# Nanobody mutations against a TusA-family protein

The target is a sulfurtransferase TusA family protein from Oceanirhabdus.

Target sequence, numbered from 1: MIQVDARGLACPQPIMKARDIIAENPQEFEIIVDTGAPKTNVPRFIKRSGYKVELIEKEDEVTIIARR

Starting nanobody, numbered straight along the chain rather than by an antibody scheme: QVQLVESGGGLVQAGDSLRLSCAASGRTSSILAMAWFRQAPGKEREFVAAIDLFFGDTYYADSVRGRFTISKDNAKNTVNLRMNSLKSEDTAIYYCAASRIYRYDGYYTPEDAAYWGQGTQVTVSS

Predicted structure:
């Protein structure tokens, strides 16, 4: 499963990383983002791209798990 | 920390309606879903309904689907459970729970809850 760390990146960089992963058409992947704006924007982008998403929030990060 | 305070429980007759409320306070930004669970005497705590706070989708246990409605009041930072057509089988302590997990299928277990309310009793007499 593809796993990408997108913490420490300013918007729109986390979305761009998710877009690049999705362009490879994976059945599943994980991406880790900071709890700021990427927490909201990245899962919405992934869901709009046709994936079922799950989020797990810890104190300083959110793991987004995507499956189709 | 997050504090959850339930209200609205009581004694009602079968066929009646009741509205439970759960007010969340504290560091609520980390809450991705809120749910209602219930526990009848001699039974395990069971899932009733959930609302995800990220996309706004609602989910229900089969036993309450069509009778109960979960909703969020954005102005008051509260989640409500409207319970219609109550049956004696609905008698239980109802617990509000908040989770730091978003699940796409809406099925939450007690282990998913990071925070619990104190519970409110609902008693349905025939």
């Amino acid at each position: 499963m593809i796993q990408v760390d997108a913490r420490g990146l300013a918007c729109p960089q986390p979305i761009m990383k998710a877009r690049d992963i999705i362009a490879e058409n994976p059945q599943e992947f994980e991406i880790i983002v900071d709890t700021g704006a990427p927490k909201t924007n990245v899962p919405r982008f992934i869901k709009r791209s046709g994936y079922k998403v799950e989020l797990i929030e810890k104190e300083d990060e959110v793991t987004i798990i995507a499956r189709r | 920390q997050v504090q959850l305070v339930e209200s609205g429980g009581g004694l009602v007759q079968a066929g009646d309606s009741l509205r439970l409320s759960c007010a969340a306070s504290g560091r609520t930004s980390s809450i991705l879903a809120m749910a209602w669970f219930r526990q009848a005497p001699g039974k395990e705590r069971e899932f009733v309904a959930a609302i995800d706070l990220f996309f706004g989708d609602t989910y229900y246990a089969d036993s309450v689907r069509g009778r109960f409605t979960i909703s969020k009041d954005n102005a008051k930072n509260t989640v409500n459970l409207r319970m219609n057509s109550l049956k004696s089988e609905d008698t239980a302590i109802y617990y509000c729970a908040a989770s730091r997990i978003y699940r796409y299928d809406g099925y939450y277990t007690p282990e998913d809850a990071a925070y619990w309310g104190q519970g409110t009793q609902v008693t349905v007499s025939s």

Every structure and binding effect below was computed with a structure prediction model, not measured.

## Trial 1: Y102->F

Y102 lies in CDR3 of the binder. The mutation removes the tyrosine's hydroxyl and keeps its ring. The baseline, here the starting nanobody, had no pose reliable enough to say what Y102 touched.

Bottom line on Y102->F: poorer predicted binding. The baseline stayed as it was. F102 had no trustworthy placement either, so the contacts do not explain why losing one hydroxyl mattered.

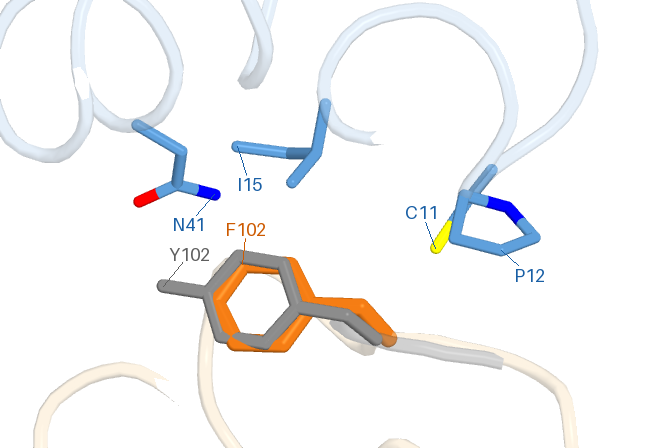
Close-up of Y102->F near target residues C11, P12, I15 and N41, with the old side chain gray, the new one orange, the target blue, and the old binder laid onto the new pose. Dashes in these pictures mark polar contacts in a single prediction; some don't hold up in repeat predictions, and the text doesn't count them.

## Trial 2: S29->Y, R100->T, Y104->T

This trial changed CDR1 and CDR3 together. S29, a small residue in CDR1, became a bulky aromatic. In CDR3, R100 gave up its positive charge and Y104 its ring, both to threonine. None of the three had a dependable contact in the baseline.

Outcome of the three mutations: they were predicted to destabilize the complex with the target, and the baseline was kept. The new residues had no settled contacts. With size, charge and aromaticity all altered at once, the loss cannot be pinned on any one of them.

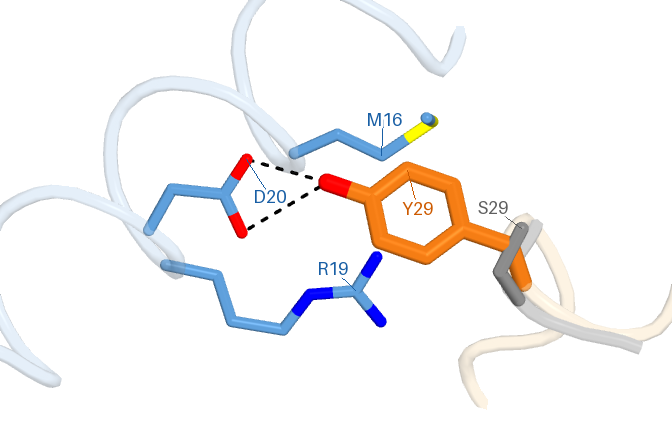
Close-up of S29->Y near target residues M16, R19 and D20, with the old binder laid onto the new pose.

## Trial 3: R103->N

R103, also in CDR3, carries a positive charge. Asparagine is shorter and neutral, though still polar. What R103 touched in the baseline was unknown.

The R103->N variant's predicted grip on the target was looser than before, so R103 stayed. N103 had no reliable contact to examine. One possible reason is the lost positive charge, which could have attracted an acidic residue on the target, but no contact seen in this trial confirms it.

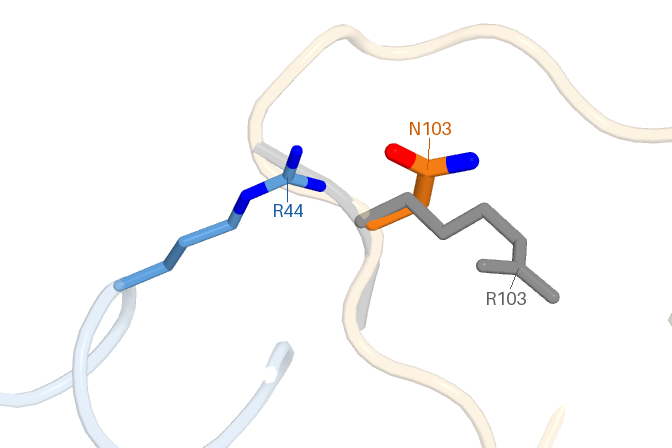
Close-up of R103->N near target residue R44, with the old binder laid onto the new pose.

## Trial 4: F54->Y, F55->Y

F54 and F55 sit side by side in CDR2. Each mutation keeps the aromatic ring and adds a hydroxyl, making a greasy side chain more polar. Neither phenylalanine had a contact that could be trusted.

Computationally, the binder carrying F54->Y and F55->Y bound unfavorably compared with the baseline, which was retained. Both tyrosines lacked a dependable position. The added hydroxyls may be costly if these side chains need greasy surroundings, but the pair was not separated.

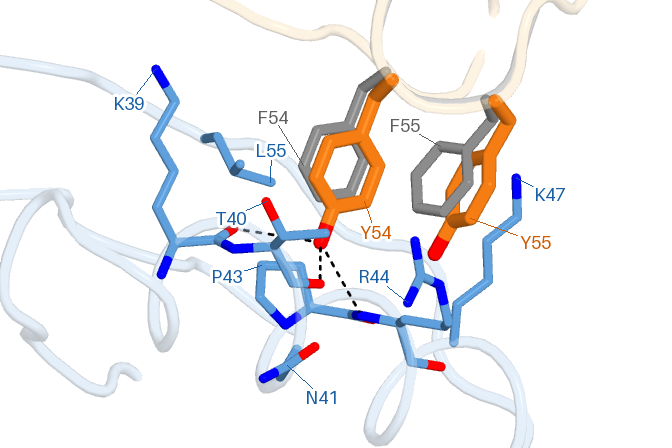
Close-up of F54->Y and F55->Y near target residues K39, T40, N41, P43, R44, K47 and L55.

## Trial 5: I101->L

I101 is a CDR3 residue between R100 and Y102. Isoleucine and leucine are equally greasy and nearly the same size, differing mainly in where the side chain branches. The baseline gave no usable contact for I101.

Bottom line on I101->L: poorer predicted binding, with no change to the baseline. L101 was no better placed. Nothing in the contacts explains the result, and the chemistry of so mild a swap offers little to go on.

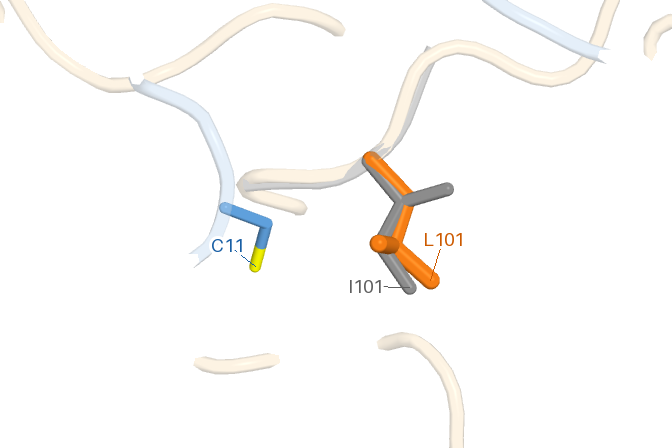
Close-up of I101->L near target residue C11, with the old binder laid onto the new pose.

## Trial 6: D57->T, Y104->I

D57, near the end of CDR2, is negatively charged, and threonine is neutral. In CDR3, Y104->I replaces a large aromatic with a smaller, purely greasy side chain. Contacts for both old residues were still undetermined.

Outcome of the pair: a predicted destabilization of the complex with the target. The baseline again carried over unchanged. T57 and I104 gave no reliable contacts. Loss of the acid, loss of the ring, or both could be responsible.

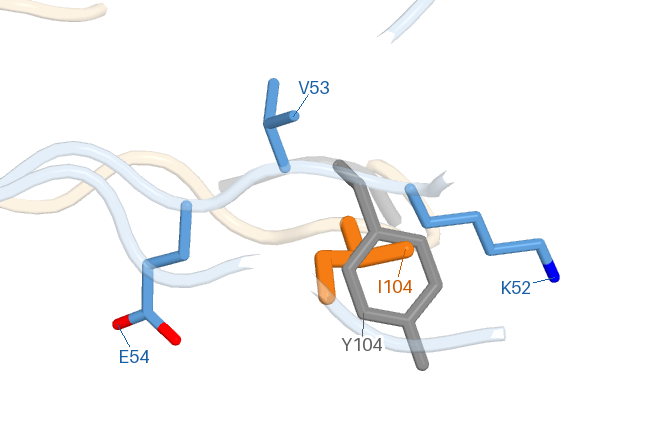
Close-up of Y104->I near target residues K52, V53 and E54.

## Trial 7: S29->G, F54->L

At position 29 in CDR1, serine lost its side chain altogether. At position 54 in CDR2, phenylalanine became leucine, which is still greasy but smaller and not aromatic. The baseline showed no trusted contact for either.

The double variant's predicted grip on the target was far tighter than before, and it became the new baseline. The pose could now be read. The backbone of G29 hydrogen-bonded to K39, a helix residue of the target, while L54 rested against K39 and the strand residue L55. A greasy side chain suits L55, which may be part of the reason, but the two mutations were not tested apart.

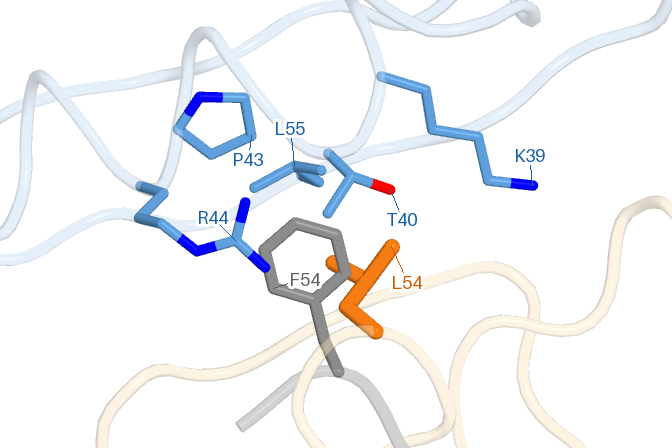
Close-up of F54->L near target residues K39, T40, P43, R44 and L55.

## Trial 8: G29->Y, F55->M, Y102->F

In the new baseline, the backbone of G29 hydrogen-bonded to the target's K39. F55 lay against P43, R44 and K47 on the target's helix. Y102 hydrogen-bonded to K47, packed against V53 and L55, and paired backbone to backbone with L55. The mutations put a bulky ring at 29, a flexible greasy chain at 55, and a ring without its hydroxyl at 102.

Computationally, the binder carrying all three bound far less favorably than the baseline, which was kept. No dependable pose remained, so none of the old contacts could be confirmed. Crowding by Y29 and the loss of the F55 ring are both plausible causes, but the trial does not separate them.

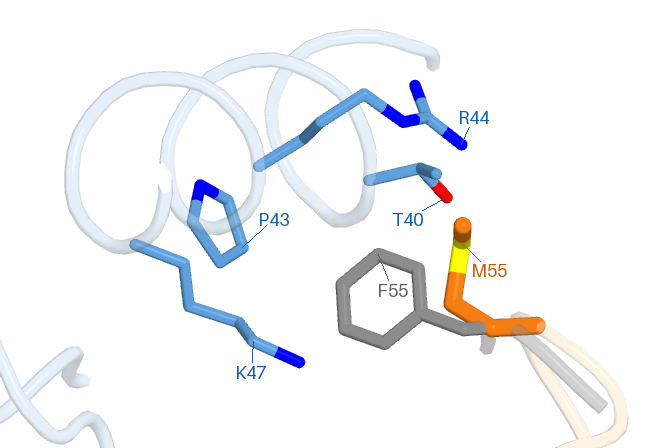
Close-up of F55->M near target residues T40, P43, R44 and K47, with the variant laid onto the earlier design's pose.

## Trial 9: F55->Q

This trial changed F55 alone. Its ring covered P43, R44 and K47 of the target. Glutamine is polar, uncharged and not aromatic.

Bottom line on F55->Q: much poorer predicted binding. F55 stayed in the baseline. Q55 had no reliable contacts, and the pose as a whole was no longer trustworthy. Because nothing else changed, the loss belongs to this position. The likely reason is that glutamine lacks the broad greasy face that phenylalanine offers to P43 and to the carbon chains of R44 and K47.

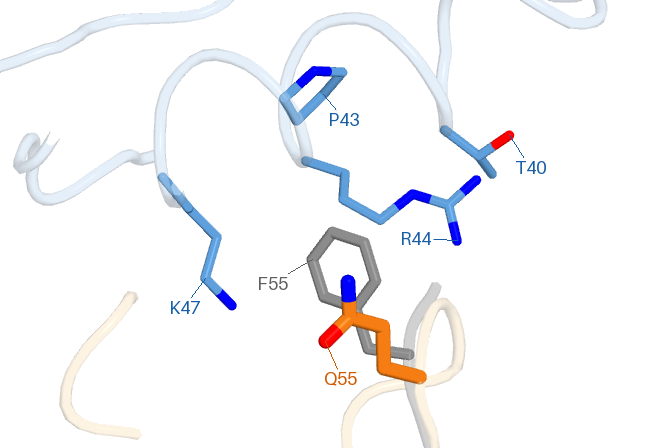
Close-up of F55->Q near target residues T40, P43, R44 and K47.

## Trial 10: G29->Y, R103->S, Y104->S

G29's backbone held K39, and R103 formed a salt bridge with E54 on the target's strand. Y104 packed against K52 and shared a backbone-to-backbone hydrogen bond with V53. The trial placed tyrosine at 29 and small, neutral serines at 103 and 104.

Outcome of the three mutations: they were predicted to destabilize the complex with the target severely. The baseline did not move. No contact of the new residues could be relied on. Serine cannot form a salt bridge with E54, which probably contributed, though the other two changes may have done as much.

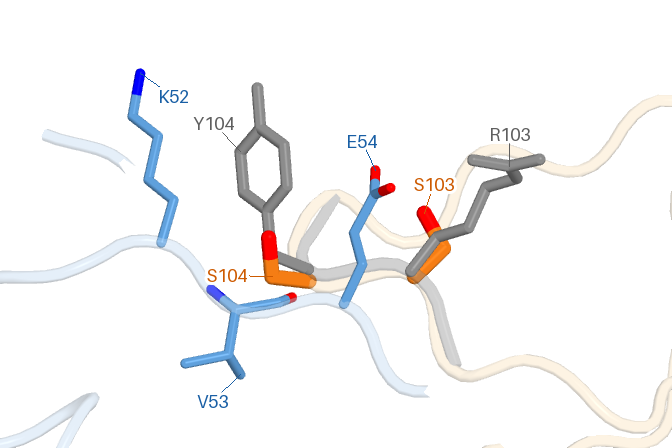
Close-up of Y104->S and R103->S near target residues K52, V53 and E54, with the variant laid onto the earlier design's pose.

## Trial 11: L32->V, F55->L, R103->S

L32, in CDR1, packed on L55 and E57 of the target. F55 covered P43, R44 and K47, and R103 was bridged to E54. The mutations shortened the greasy side chain at 32, removed the ring at 55 and removed the charge at 103.

The triple variant's predicted grip on the target was far looser than before, and the baseline was retained. Its pose was unreliable, leaving no new contacts to compare. The lost ring and the lost charge are the likelier causes, since L32->V is the mildest change, but that ranking is itself an inference.

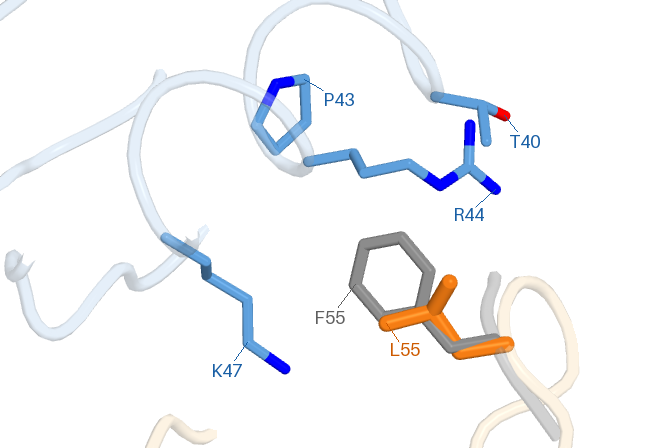
Close-up of F55->L near target residues T40, P43, R44 and K47, with the variant laid onto the earlier design's pose.

## Trial 12: Y102->D

Here Y102 changed alone. It had a hydrogen bond to K47, packing against V53 and L55, and a backbone pairing with L55. Aspartate is small and negatively charged.

Computationally, the binder carrying Y102->D bound far less favorably than the baseline, so Y102 remained. D102 had no dependable contacts. An acid might be expected to welcome K47, but a small charged group is a poor partner for the greasy V53 and L55, which probably outweighed any attraction.

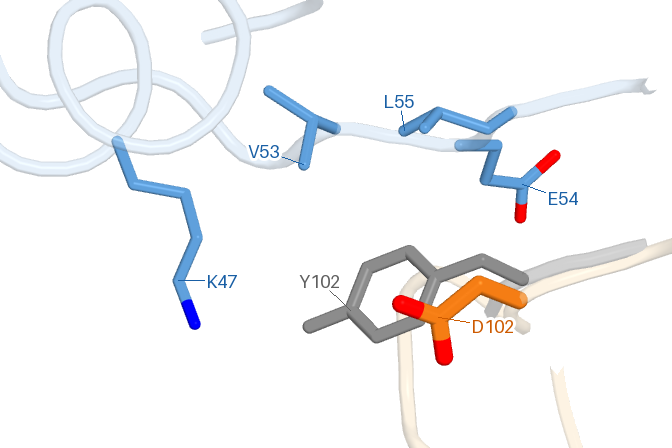
Close-up of Y102->D near target residues K47, V53, E54 and L55, with the variant laid onto the earlier design's pose.

## Trial 13: L54->I, D57->E, Y102->L

L54 packed on K39 and L55 of the target, D57 only grazed K47, and Y102 had the contacts described in the previous trial. The mutations kept 54 greasy, lengthened the acid at 57 by one carbon, and replaced the tyrosine at 102 with a smaller greasy residue.

Bottom line on the trio: much improved predicted binding, and all three entered the baseline. E57 formed a salt bridge with K47. I54 kept its packing and added a backbone hydrogen bond to R44. L102 kept L55 but gave up K47 and V53, while F55 newly reached V53. The longer acid probably reached K47 better, though the gain belongs to the three together.

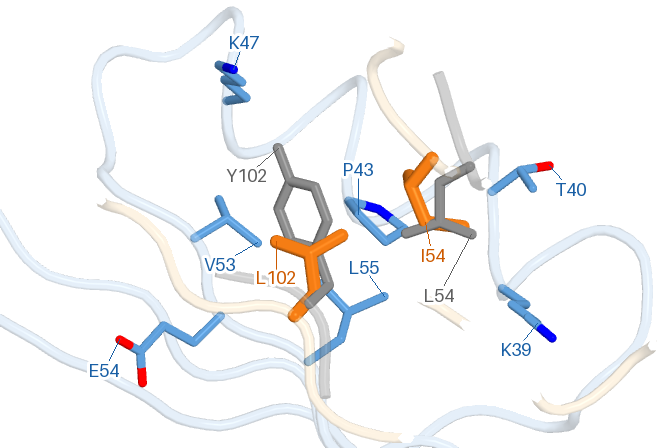
Close-up of L54->I and Y102->L near target residues K39, T40, P43, K47, V53, E54 and L55.

## Trial 14: S30->T, L102->M, R103->K

S30, in CDR1, packed on E57 of the target. L102 packed on L55 and paired with its backbone, and R103 held its salt bridge with E54. Each replacement resembled the original: a slightly larger hydroxyl residue, another greasy chain, and another positive charge.

Outcome of the three mutations: a predicted destabilization of the complex with the target, leaving the baseline in place. T30 still packed on E57, and M102 added V53 to its contacts. I101 gained I56, but F55 lost V53 and K103 hardly reached E54. The weakened charge pairing is a plausible cause, though not an isolated one.

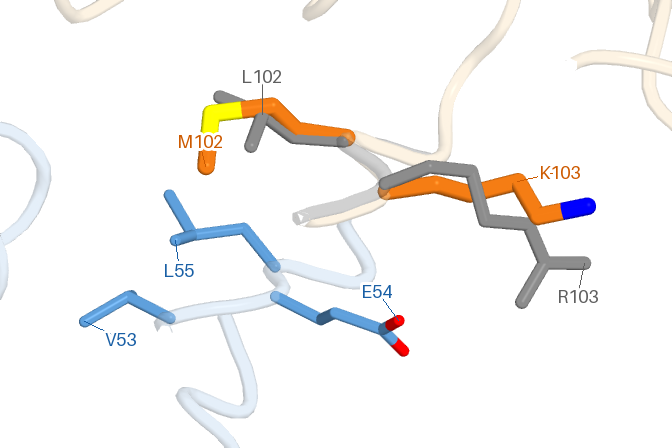
Close-up of L102->M and R103->K near target residues V53, E54 and L55.

## Trial 15: G29->S, G56->D, L102->Y

G29's backbone held K39, G56 in CDR2 had no lasting contact with the target, and L102 rested on L55. The mutations restored the starting residues at 29 and 102 and introduced a negative charge at 56.

The triple variant's predicted grip on the target was looser than before, and the baseline stood. S29 kept the backbone hydrogen bond to K39, D56 still touched nothing steadily, and Y102 regained V53 while keeping L55. The listed contacts were therefore no poorer, and they do not explain the loss.

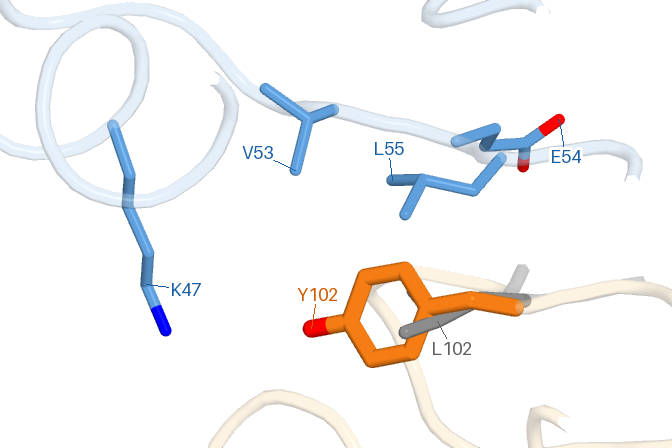
Close-up of L102->Y near target residues K47, V53, E54 and L55.

## Trial 16: L53->S

L53 begins the run of CDR2 residues that leads into I54 and F55, but had no steady contact with the target itself. Serine is smaller and polar.

Computationally, the binder carrying L53->S bound favorably compared with the baseline and replaced it. S53 also made no steady contact, while neighboring I54 gained packing on P43. A polar residue may simply suit a position without a greasy partner, but the contacts only hint at the reason.

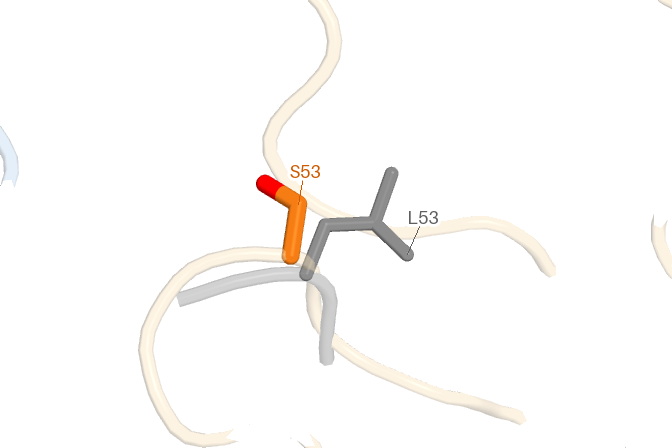
Close-up of L53->S, with no target residue close enough to be drawn.

## Best design

The best predicted design carries S29->G, L53->S, F54->I, D57->E and Y102->L relative to the start. It was predicted to bind far better than the starting nanobody, with a confident interface.

Final nanobody sequence: QVQLVESGGGLVQAGDSLRLSCAASGRTGSILAMAWFRQAPGKEREFVAAIDSIFGETYYADSVRGRFTISKDNAKNTVNLRMNSLKSEDTAIYYCAASRILRYDGYYTPEDAAYWGQGTQVTVSS

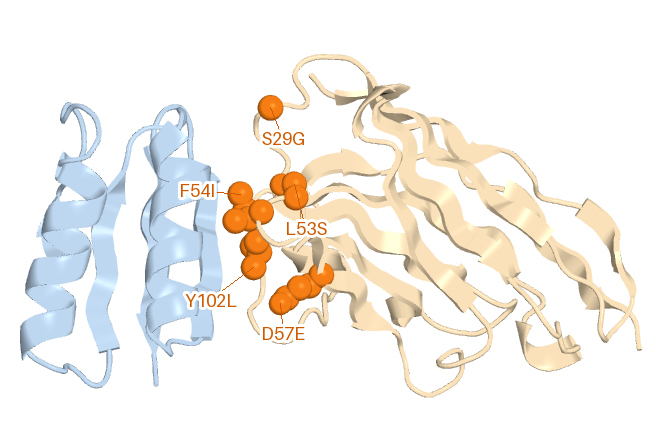
The whole final complex, with the target pale blue, the binder pale orange, and the side chains that differ from the start shown as orange spheres.

## What this target wants from a binder

The predictions favor a binder that covers the target's helix residues K39, P43, R44 and K47 and runs along its strand from K52 to E57.

The clearest demand is at binder position 55, where they favor phenylalanine against P43, R44, K47 and V53. Glutamine alone was predicted to be very costly, and the groups containing tyrosine, methionine or leucine also lost. Position 54 favors a greasy, non-aromatic side chain, with isoleucine in the best design.

Position 102 favors a greasy residue against L55. Aspartate alone fared very badly, but the preference for leucine over tyrosine or methionine rests on grouped mutations. Nearby, an arginine at 103 can pair with E54. Asparagine lost on its own, before any pose was reliable, and serine and lysine lost in groups.

At 57, a glutamate can pair with K47, although its benefit was never isolated. Position 29 appears to need a small residue: glycine and serine both allowed the backbone bond to K39, while tyrosine appeared only in losing groups. L32 and Y104 also contribute contacts, but their replacements were never tested alone. Position 53 touches nothing steadily, and there serine was favored over leucine.

The predictions advise against polar or acidic side chains facing the greasy strand residues, bulk at 29, and loss of the positive charge at 103.